A nanobody against Immunity protein 50

The surface this nanobody covers on Immunity protein 50, from Paenibacillus, is made mostly of beta strands, with a few loop residues alongside. It mixes aromatic and aliphatic side chains with acidic and basic ones. Every structure and outcome here is computed, so what is said about binding is prediction and not measurement.

The target, possibly one domain of the protein: MNFIRNFQLISEKISTPIREIDFKFVSSIRYYIDYNKHYDEVSFLEVGYVLEPALEKQRYQVLLGFSEVTLLNLSGFGGSFNQLVGFKINDMKDRNWEANQRYHVHDYENDVMSFYCKTIEVLSIKTIS

The starting nanobody: QVQLVESGGGLVQAGGSLRLSCAASGRTYTIRAMGWFRQAQGKEREFVATIRWLGSITYYTNSVKGRFTISRDDATNTVYLQMNSLKPEDTAIYYCAAALDPSLRTRNREDRYDYWGQGTQVTVSS

Here is the predicted structure of the unmutated complex.
């Protein structure tokens, strides 16, 4: 996952290589509109993920930040059941790439959350059990 | 609870440079932006620069644009203010501040910053 900015915050905390399948649940969402580097008003999304790495009993909460978010869809989101099945980050650079839609983030089996964004970065990580 | 400690202040001649550092400790995972304010003797504290975590987006007050650069070390939760081409008007106590829920729209409002450092003196002689 070298396309994620500040990924070393995860790799320094979790000794095993993290895969998309380790992203099990969404624990928080924060959406807001603010300025980008060019002072345009754009959408930002911060998502808290619960990670359950293979062969570890330890769980982690990772906060990922997504810049210049478009086409945000939430379906069936709520209650205590925000499980991700088929979590995937697709790099769109070799496709019909539209206006800063570099990455497509979704969970293709449960389809709980889907969006496009320009950049992905790690904002924080903490141990939760 | 977050603690901020500034360093790097001092006496410098006009045209010189200084680099300020602000090291955050404690519950640093809650921080989303850090910035610098300054207060000259007899004046109100004023906004200087800020950097927001998501996107590493920076903003500067007009009087320092092109001379000051704010930056962040992602691994250590340390923010720097590189101050070049210093002028006597830059003489002030410089304060580091951190925000848990920032907005660039309110970047210059002190009440939008949740934690503050003790300040470090910068003196620019003519």
């Amino acid at each position: 996952m070298n396309f994620i900015r500040n990924f070393q915050l995860i790799s320094e905390k979790i000794s095993t290589p993290i895969r998309e399948i380790d992203f099990k649940f969404v624990s928080s969402i924060r959406y807001y509109i603010d300025y980008n580097k060019h002072y345009d008003e754009v959408s930002f999304l911060e998502v808290g993920y619960v990670l359950e790495p293979a062969l570890e009993k330890q769980r982690y909460q990772v906060l990922l930040g997504f810049s210049e978010v478009t086409l945000l869809n939430l379906s069936g989101f709520g209650g205590s059941f925000n499980q991700l099945v088929g979590f995937k980050i697709n790099d769109m650079k070799d496709r019909n790439w539209e206006a800063n839609q570099r990455y497509h983030v979704h969970d293709y089996e449960n389809d709980v959350m889907s969006f496009y964004c320009k950049t992905i970065e790690v904002l924080s990580i903490k141990t939760i059990s | 609870q977050v603690q901020l400690v500034e360093s790097g202040g001092g006496l410098v001649q006009a045209g010189g440079s200084l680099r300020l550092s602000c090291a955050a400790s404690g519950r640093t995972y809650t921080i989303r932006a850090m910035g610098w304010f300054r207060q000259a003797q007899g004046k109100e504290r004023e906004f200087v620069a800020t950097i927001r975590w998501l996107g590493s987006i920076t903003y500067y007050t007009n009087s320092v644009k092109g001379r000051f650069t704010i930056s962040r070390d992602d691994a250590t939760n340390t923010v720097y203010l590189q101050m070049n081409s210093l002028k006597p008007e830059d003489t002030a106590i410089y304060y580091c501040a951190a925000a848990l829920d920032p907005s660039l729209r309110t970047r210059n409002r002190e009440d939008r910053y949740d934690y503050w450092g003790q300040g470090t003196q910068v003196t620019v002689s003519s």

Numbering runs sequentially along each chain, not by an antibody scheme. At the outset, the binder's CDR2 lies over target Phe44 and the stretch from Asp34 to Tyr39, CDR3 meets target Arg30, Asp34 and Glu41, and CDR1 reaches target Glu46 and Lys126. Each round is compared with the parent, the best design so far.

Round 1 makes Gly55Leu in CDR2, and it ranks about level with the parent. Glycine offers only a backbone hydrogen bond to target Glu121. Leucine keeps that bond and adds contact with target Asn36, Phe44 and Ser67, while binder Leu54 loses target Phe66. There is evidently room for a side chain, but filling it brings no clear gain, and the parent stays.

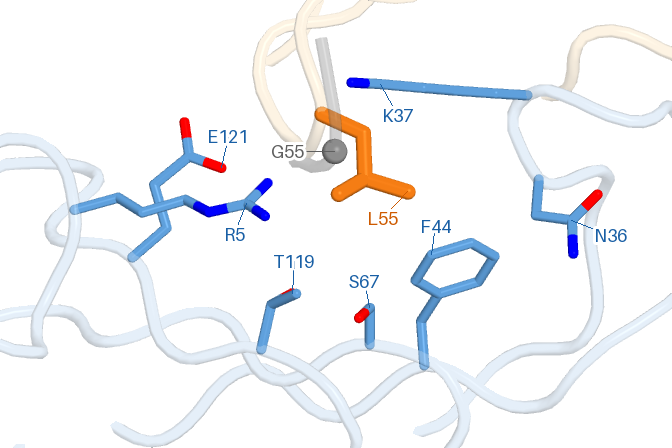
Gly55Leu near target Asn36, Phe44, Ser67 and Glu121, with the old side chain gray, the new one orange and target residues blue. Dashes in these pictures mark polar contacts in a single prediction; a bond that most other predictions lack is treated as absent in the text.

Arg52Met, also in CDR2, leaves the ranking essentially unchanged in round 2. The arginine forms a salt bridge with target Asp34, hydrogen bonds to the Tyr35 backbone and leans against Phe44, whereas methionine just grazes Asp34. The contacts do not explain why that loss costs so little. Arginine is retained.

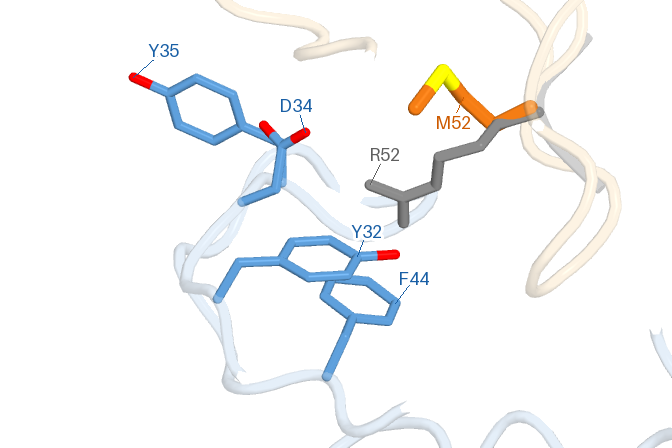
Arg52Met beside target Asp34, Tyr35 and Phe44.

Round 3 tries Tyr29Arg in CDR1 and ranks much the same as the parent. Tyrosine rests against target Lys126, and arginine touches both that lysine and Ser124. Elsewhere, binder Arg72 and Asp101 lose their salt bridges to target Glu121 and Arg30. Position 29 seems tolerant, but the replacement is not kept.

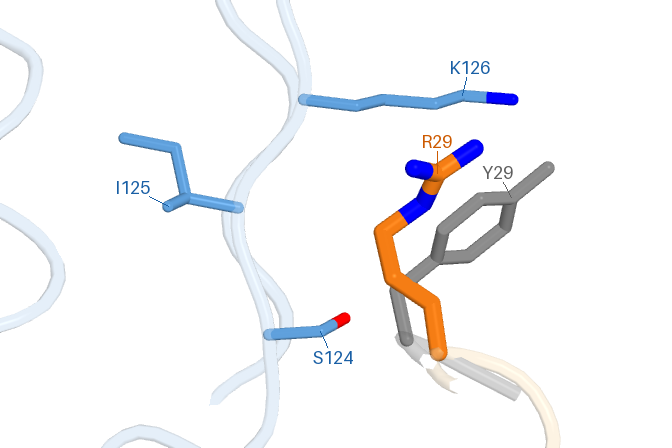
Tyr29Arg beside target Ser124 and Lys126.

In round 4, Ser103Thr in CDR3 ranks better. Serine only brushes target Asp34, while threonine, with its extra methyl group, sits against the ring of target Tyr32. Binder Pro102 also settles onto target Arg30 and Tyr32. This snugger fit probably outweighs the losses, which include the salt bridge from binder Asp101 to target Arg30. The variant becomes the parent.

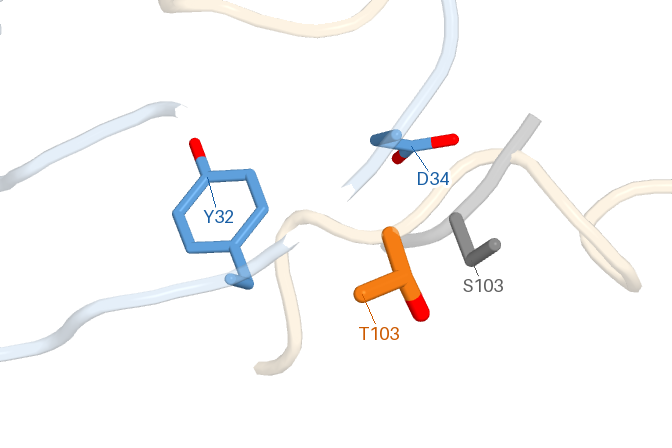
Ser103Thr with target Tyr32 and Asp34.

Round 5 combines Arg32Asn in CDR1, Trp53Val in CDR2 and Thr103Tyr in CDR3, and the result ranks far worse. Binder Arg32 pairs with target Glu46 and touches Leu63, although it lies near the like charge of Arg30. The shorter, neutral asparagine hardly reaches the target. Valine stays as marginal to the interface as tryptophan, and the new tyrosine still meets target Tyr32. The lost salt bridge is a plausible cause, but no replacement is isolated.

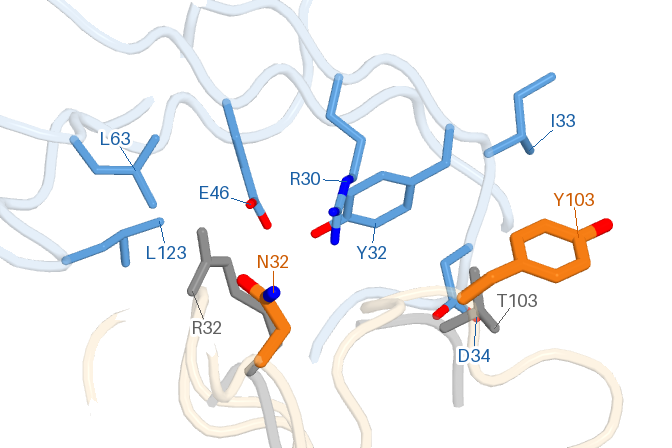
Arg32Asn and Thr103Tyr among target Arg30, Tyr32, Glu46 and Leu63.

Leu54Phe and Gly55Val in CDR2, with Leu104Phe in CDR3, rank far below the parent in round 6. The parent's Leu54 nestles among target Phe44, Gly65, Glu121 and Leu123, and the backbones of its Gly55 and Leu104 hydrogen bond to target Glu121 and Asp34. The variant cannot be placed reliably on the target. Added bulk may crowd these close approaches, though which one is unclear.

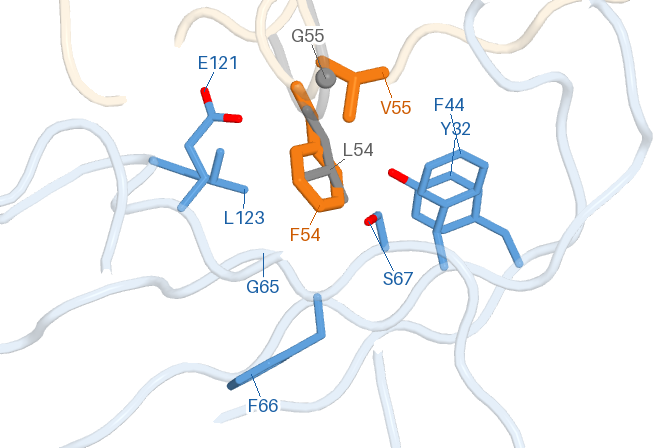
Leu54Phe and Gly55Val near target Phe44, Gly65, Glu121 and Leu123.

Round 7 brings Ile57Asn in CDR2 together with Thr103Tyr and Leu104Arg, and it also ranks far worse. In the parent, Ile57 lies against target Asn36 and Lys37, Thr103 against Tyr32, and Leu104 by Asp34. The variant trades two greasy side chains for polar ones and enlarges the threonine, but with no dependable model of its complex, the cause stays open.

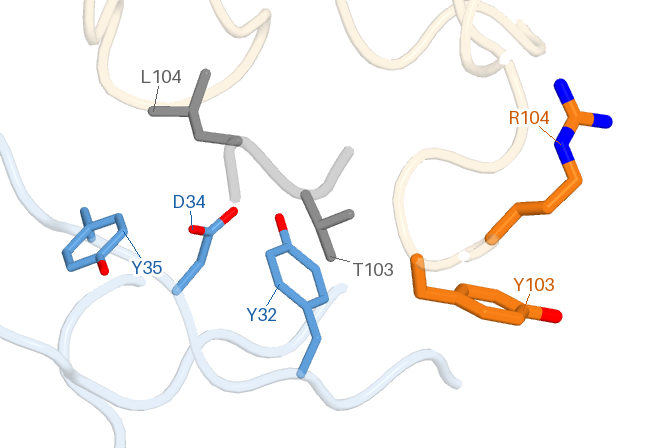
Thr103Tyr and Leu104Arg laid onto the parent's pose, with target Tyr32, Asp34 and Tyr35.

With Leu54Trp, Gly55Arg and Thr103Tyr, round 8 ranks much worse. All of these enlarge residues that already touch the target, around Phe44, Glu121 and Tyr32, and the binder's position becomes uncertain. Crowding is a reasonable guess. Tyrosine at 103 recurs in these poorly ranked combinations, but never appears alone and cannot be singled out.

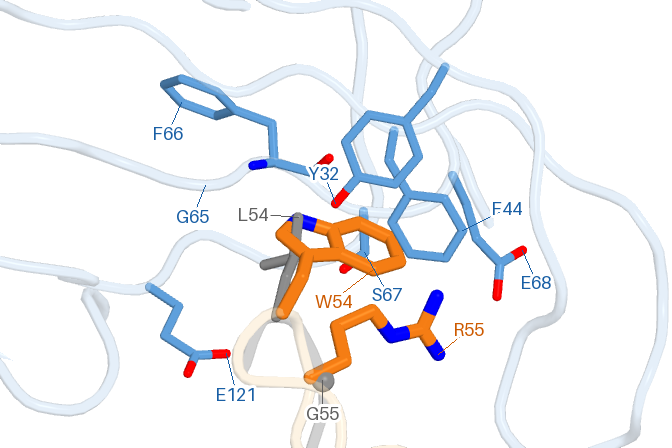
Leu54Trp and Gly55Arg laid onto the parent's pose, near target Phe44, Gly65, Ser67 and Glu121.

Round 9 makes Gly55Pro alone, and the ranking falls steeply. The parent's glycine bonds to target Glu121 through its backbone, while the variant has no convincing placement. Proline lacks an amide hydrogen and restricts the backbone, so it may break that bond or distort the loop. Since leucine is tolerated here, size is an unlikely explanation.

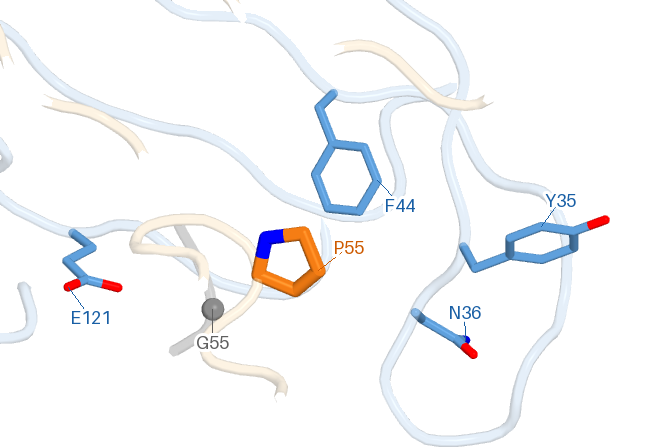
Gly55Pro near target Asn36, Phe44 and Glu121.

Trp53Gly, in round 10, ranks far worse. The tryptophan only skims target Glu121 and Leu123, yet without it the complex is no longer predicted with confidence. Direct contacts do not account for this. Perhaps the large ring supports the shape of CDR2, which glycine would loosen.

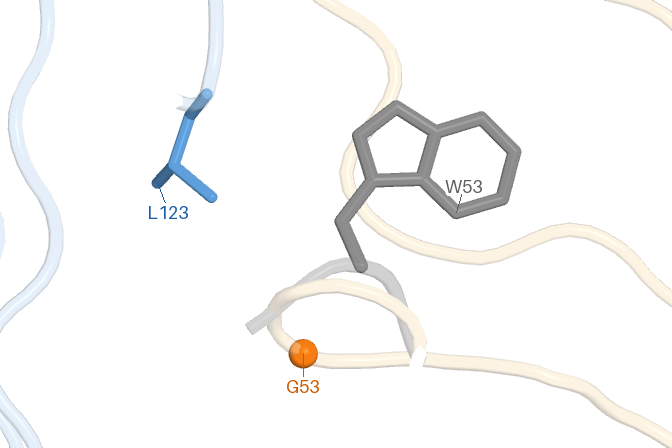
Trp53Gly laid onto the parent's pose, beside target Leu123.

Round 11 joins Trp53Phe, Gly55Leu and Ile57Val in CDR2, and together they rank better. Phenylalanine keeps a ring at 53 and remains peripheral. Leucine again covers target Asn36, Phe44 and Ser67 while keeping the backbone bond to Glu121, and valine preserves isoleucine's contacts with Asn36 and Lys37. Binder Arg72 loses its salt bridge to target Glu121. Gly55Leu alone made no difference in the starting design, so the credit goes to the set, which is carried forward.

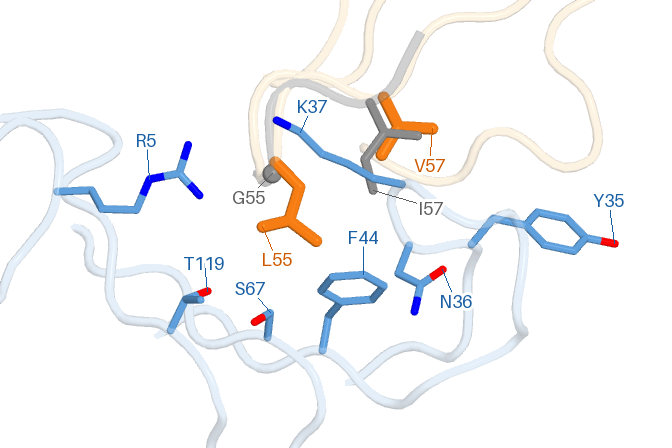
Gly55Leu and Ile57Val with target Asn36, Lys37, Phe44 and Ser67.

Arg52Asn ranks far below this new parent in round 12. Asparagine is short and uncharged, unlikely to reproduce arginine's links to target Asp34, Tyr35 and Phe44, and the binder finds no well-defined position. Because methionine was tolerated, albeit in an earlier parent, lost charge may not be the whole explanation.

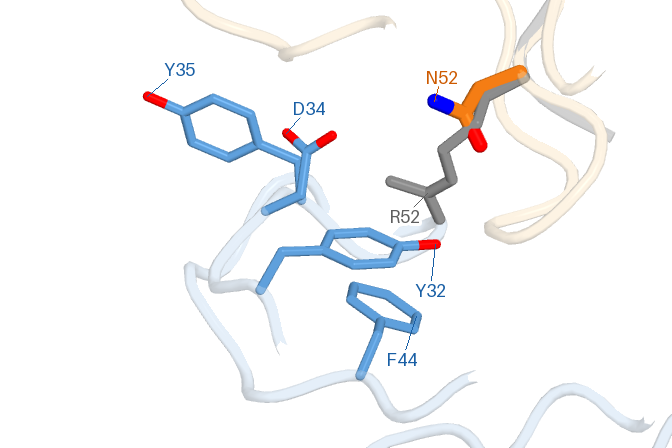
Arg52Asn laid onto the parent's pose, with target Asp34, Tyr35 and Phe44.

Round 13 puts Arg52His at the same site, and it too ranks far worse. Again the modelled complex is unreliable. Histidine is rigid, mostly neutral and has less reach toward target Asp34. Taken together, the variants suggest that position 52 needs a long, flexible side chain, which arginine and methionine both supply.

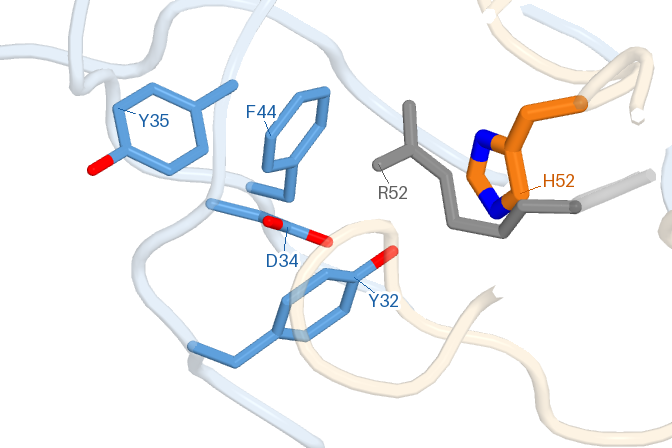
Arg52His beside target Asp34, Tyr35 and Phe44.

In round 14, Tyr59Phe in CDR2 ranks better. The tyrosine touches target Tyr39, while phenylalanine meets both Tyr39 and Tyr35, and binder Leu104 gains contact with target Asp34. Removing the hydroxyl presumably lets the ring settle more closely into this aromatic patch. This design becomes the parent.

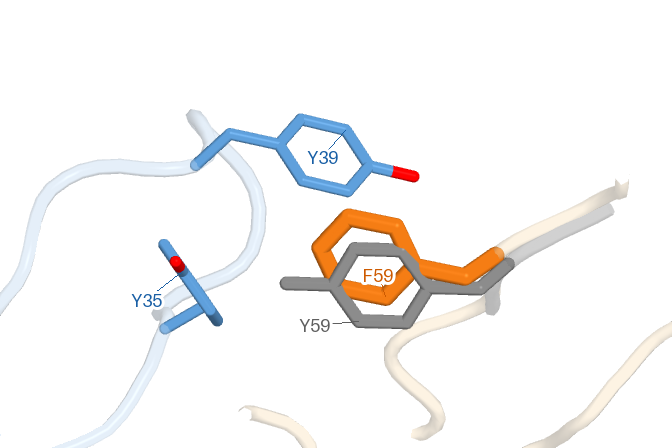
Tyr59Phe with target Tyr35 and Tyr39.

Round 15 makes Leu54Gln in CDR2 with Leu104Val and Arg105Tyr in CDR3, and ranks much worse. Glutamine keeps most of leucine's neighbours and adds hydrogen bonds to target Tyr32 and the Phe66 backbone. Valine, however, loses leucine's hold on target Asp34, and tyrosine exchanges arginine's salt bridge with Glu41 for a bond to the Ile33 backbone. Either a weakened CDR3 or a polar group in a largely greasy site could be responsible.

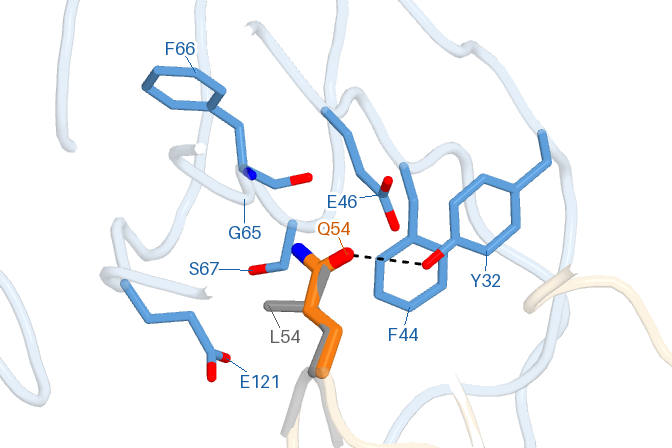
Leu54Gln among target Tyr32, Phe44, Gly65 and Phe66.

Leu55Glu in CDR2, with Leu100Asp and Pro102Asn in CDR3, ranks far worse in round 16. Glutamate keeps only target Ser67, giving up Asn36, Phe44 and the bond to Glu121, whose charge may repel it. Aspartate loses the backbone bond to target Arg30, and asparagine scarcely meets Arg30 and Tyr32, where proline fits closely. Binder Thr58 also loses its backbone bond to target Tyr39. Every replaced site loses contact, so the cost cannot be assigned to one.

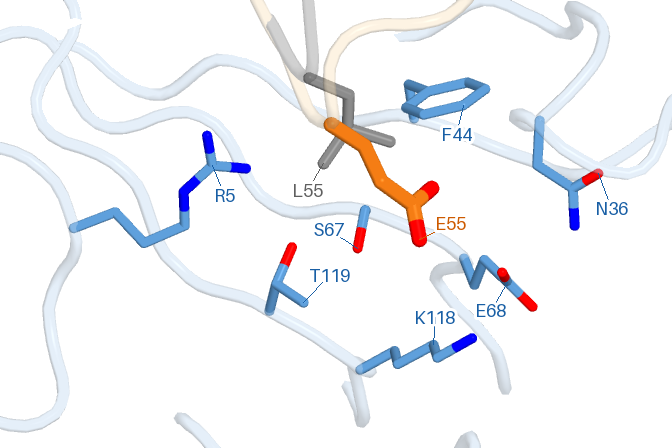
Leu55Glu near target Asn36, Phe44 and Ser67.

The best design overall is that of round 14, carrying Trp53Phe, Gly55Leu, Ile57Val, Tyr59Phe and Ser103Thr. It ranks far better than the start, and its interface is predicted with confidence.

Its sequence: QVQLVESGGGLVQAGGSLRLSCAASGRTYTIRAMGWFRQAQGKEREFVATIRFLLSVTFYTNSVKGRFTISRDDATNTVYLQMNSLKPEDTAIYYCAAALDPTLRTRNREDRYDYWGQGTQVTVSS

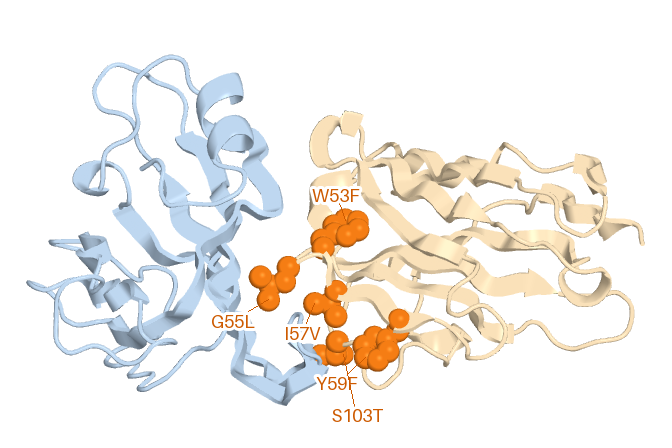
The final complex, with the target pale blue, the binder pale orange and the side chains that differ from the start as orange spheres.

For this target, the predictions favor modest nonpolar surfaces fitted against its exposed aromatic rings. In CDR2, that means leucines at 54 and 55 around target Phe44, a small aliphatic residue at 57 by Asn36 and Lys37, and phenylalanine at 59 against Tyr35 and Tyr39, with a ring retained at 53. In CDR3, Pro102 and Thr103 cover target Tyr32. Around these, the best model has binder Arg32, Arg52 and Arg105 paired with target Glu46, Asp34 and Glu41, and backbone bonds from binder positions 55, 58, 100 and 104.

The predictions most clearly disfavor proline at 55, glycine at 53, and asparagine or histidine at 52. They also argue against enlarging several close-fitting residues at once or making the nonpolar contacts polar, although that evidence comes only from combined replacements.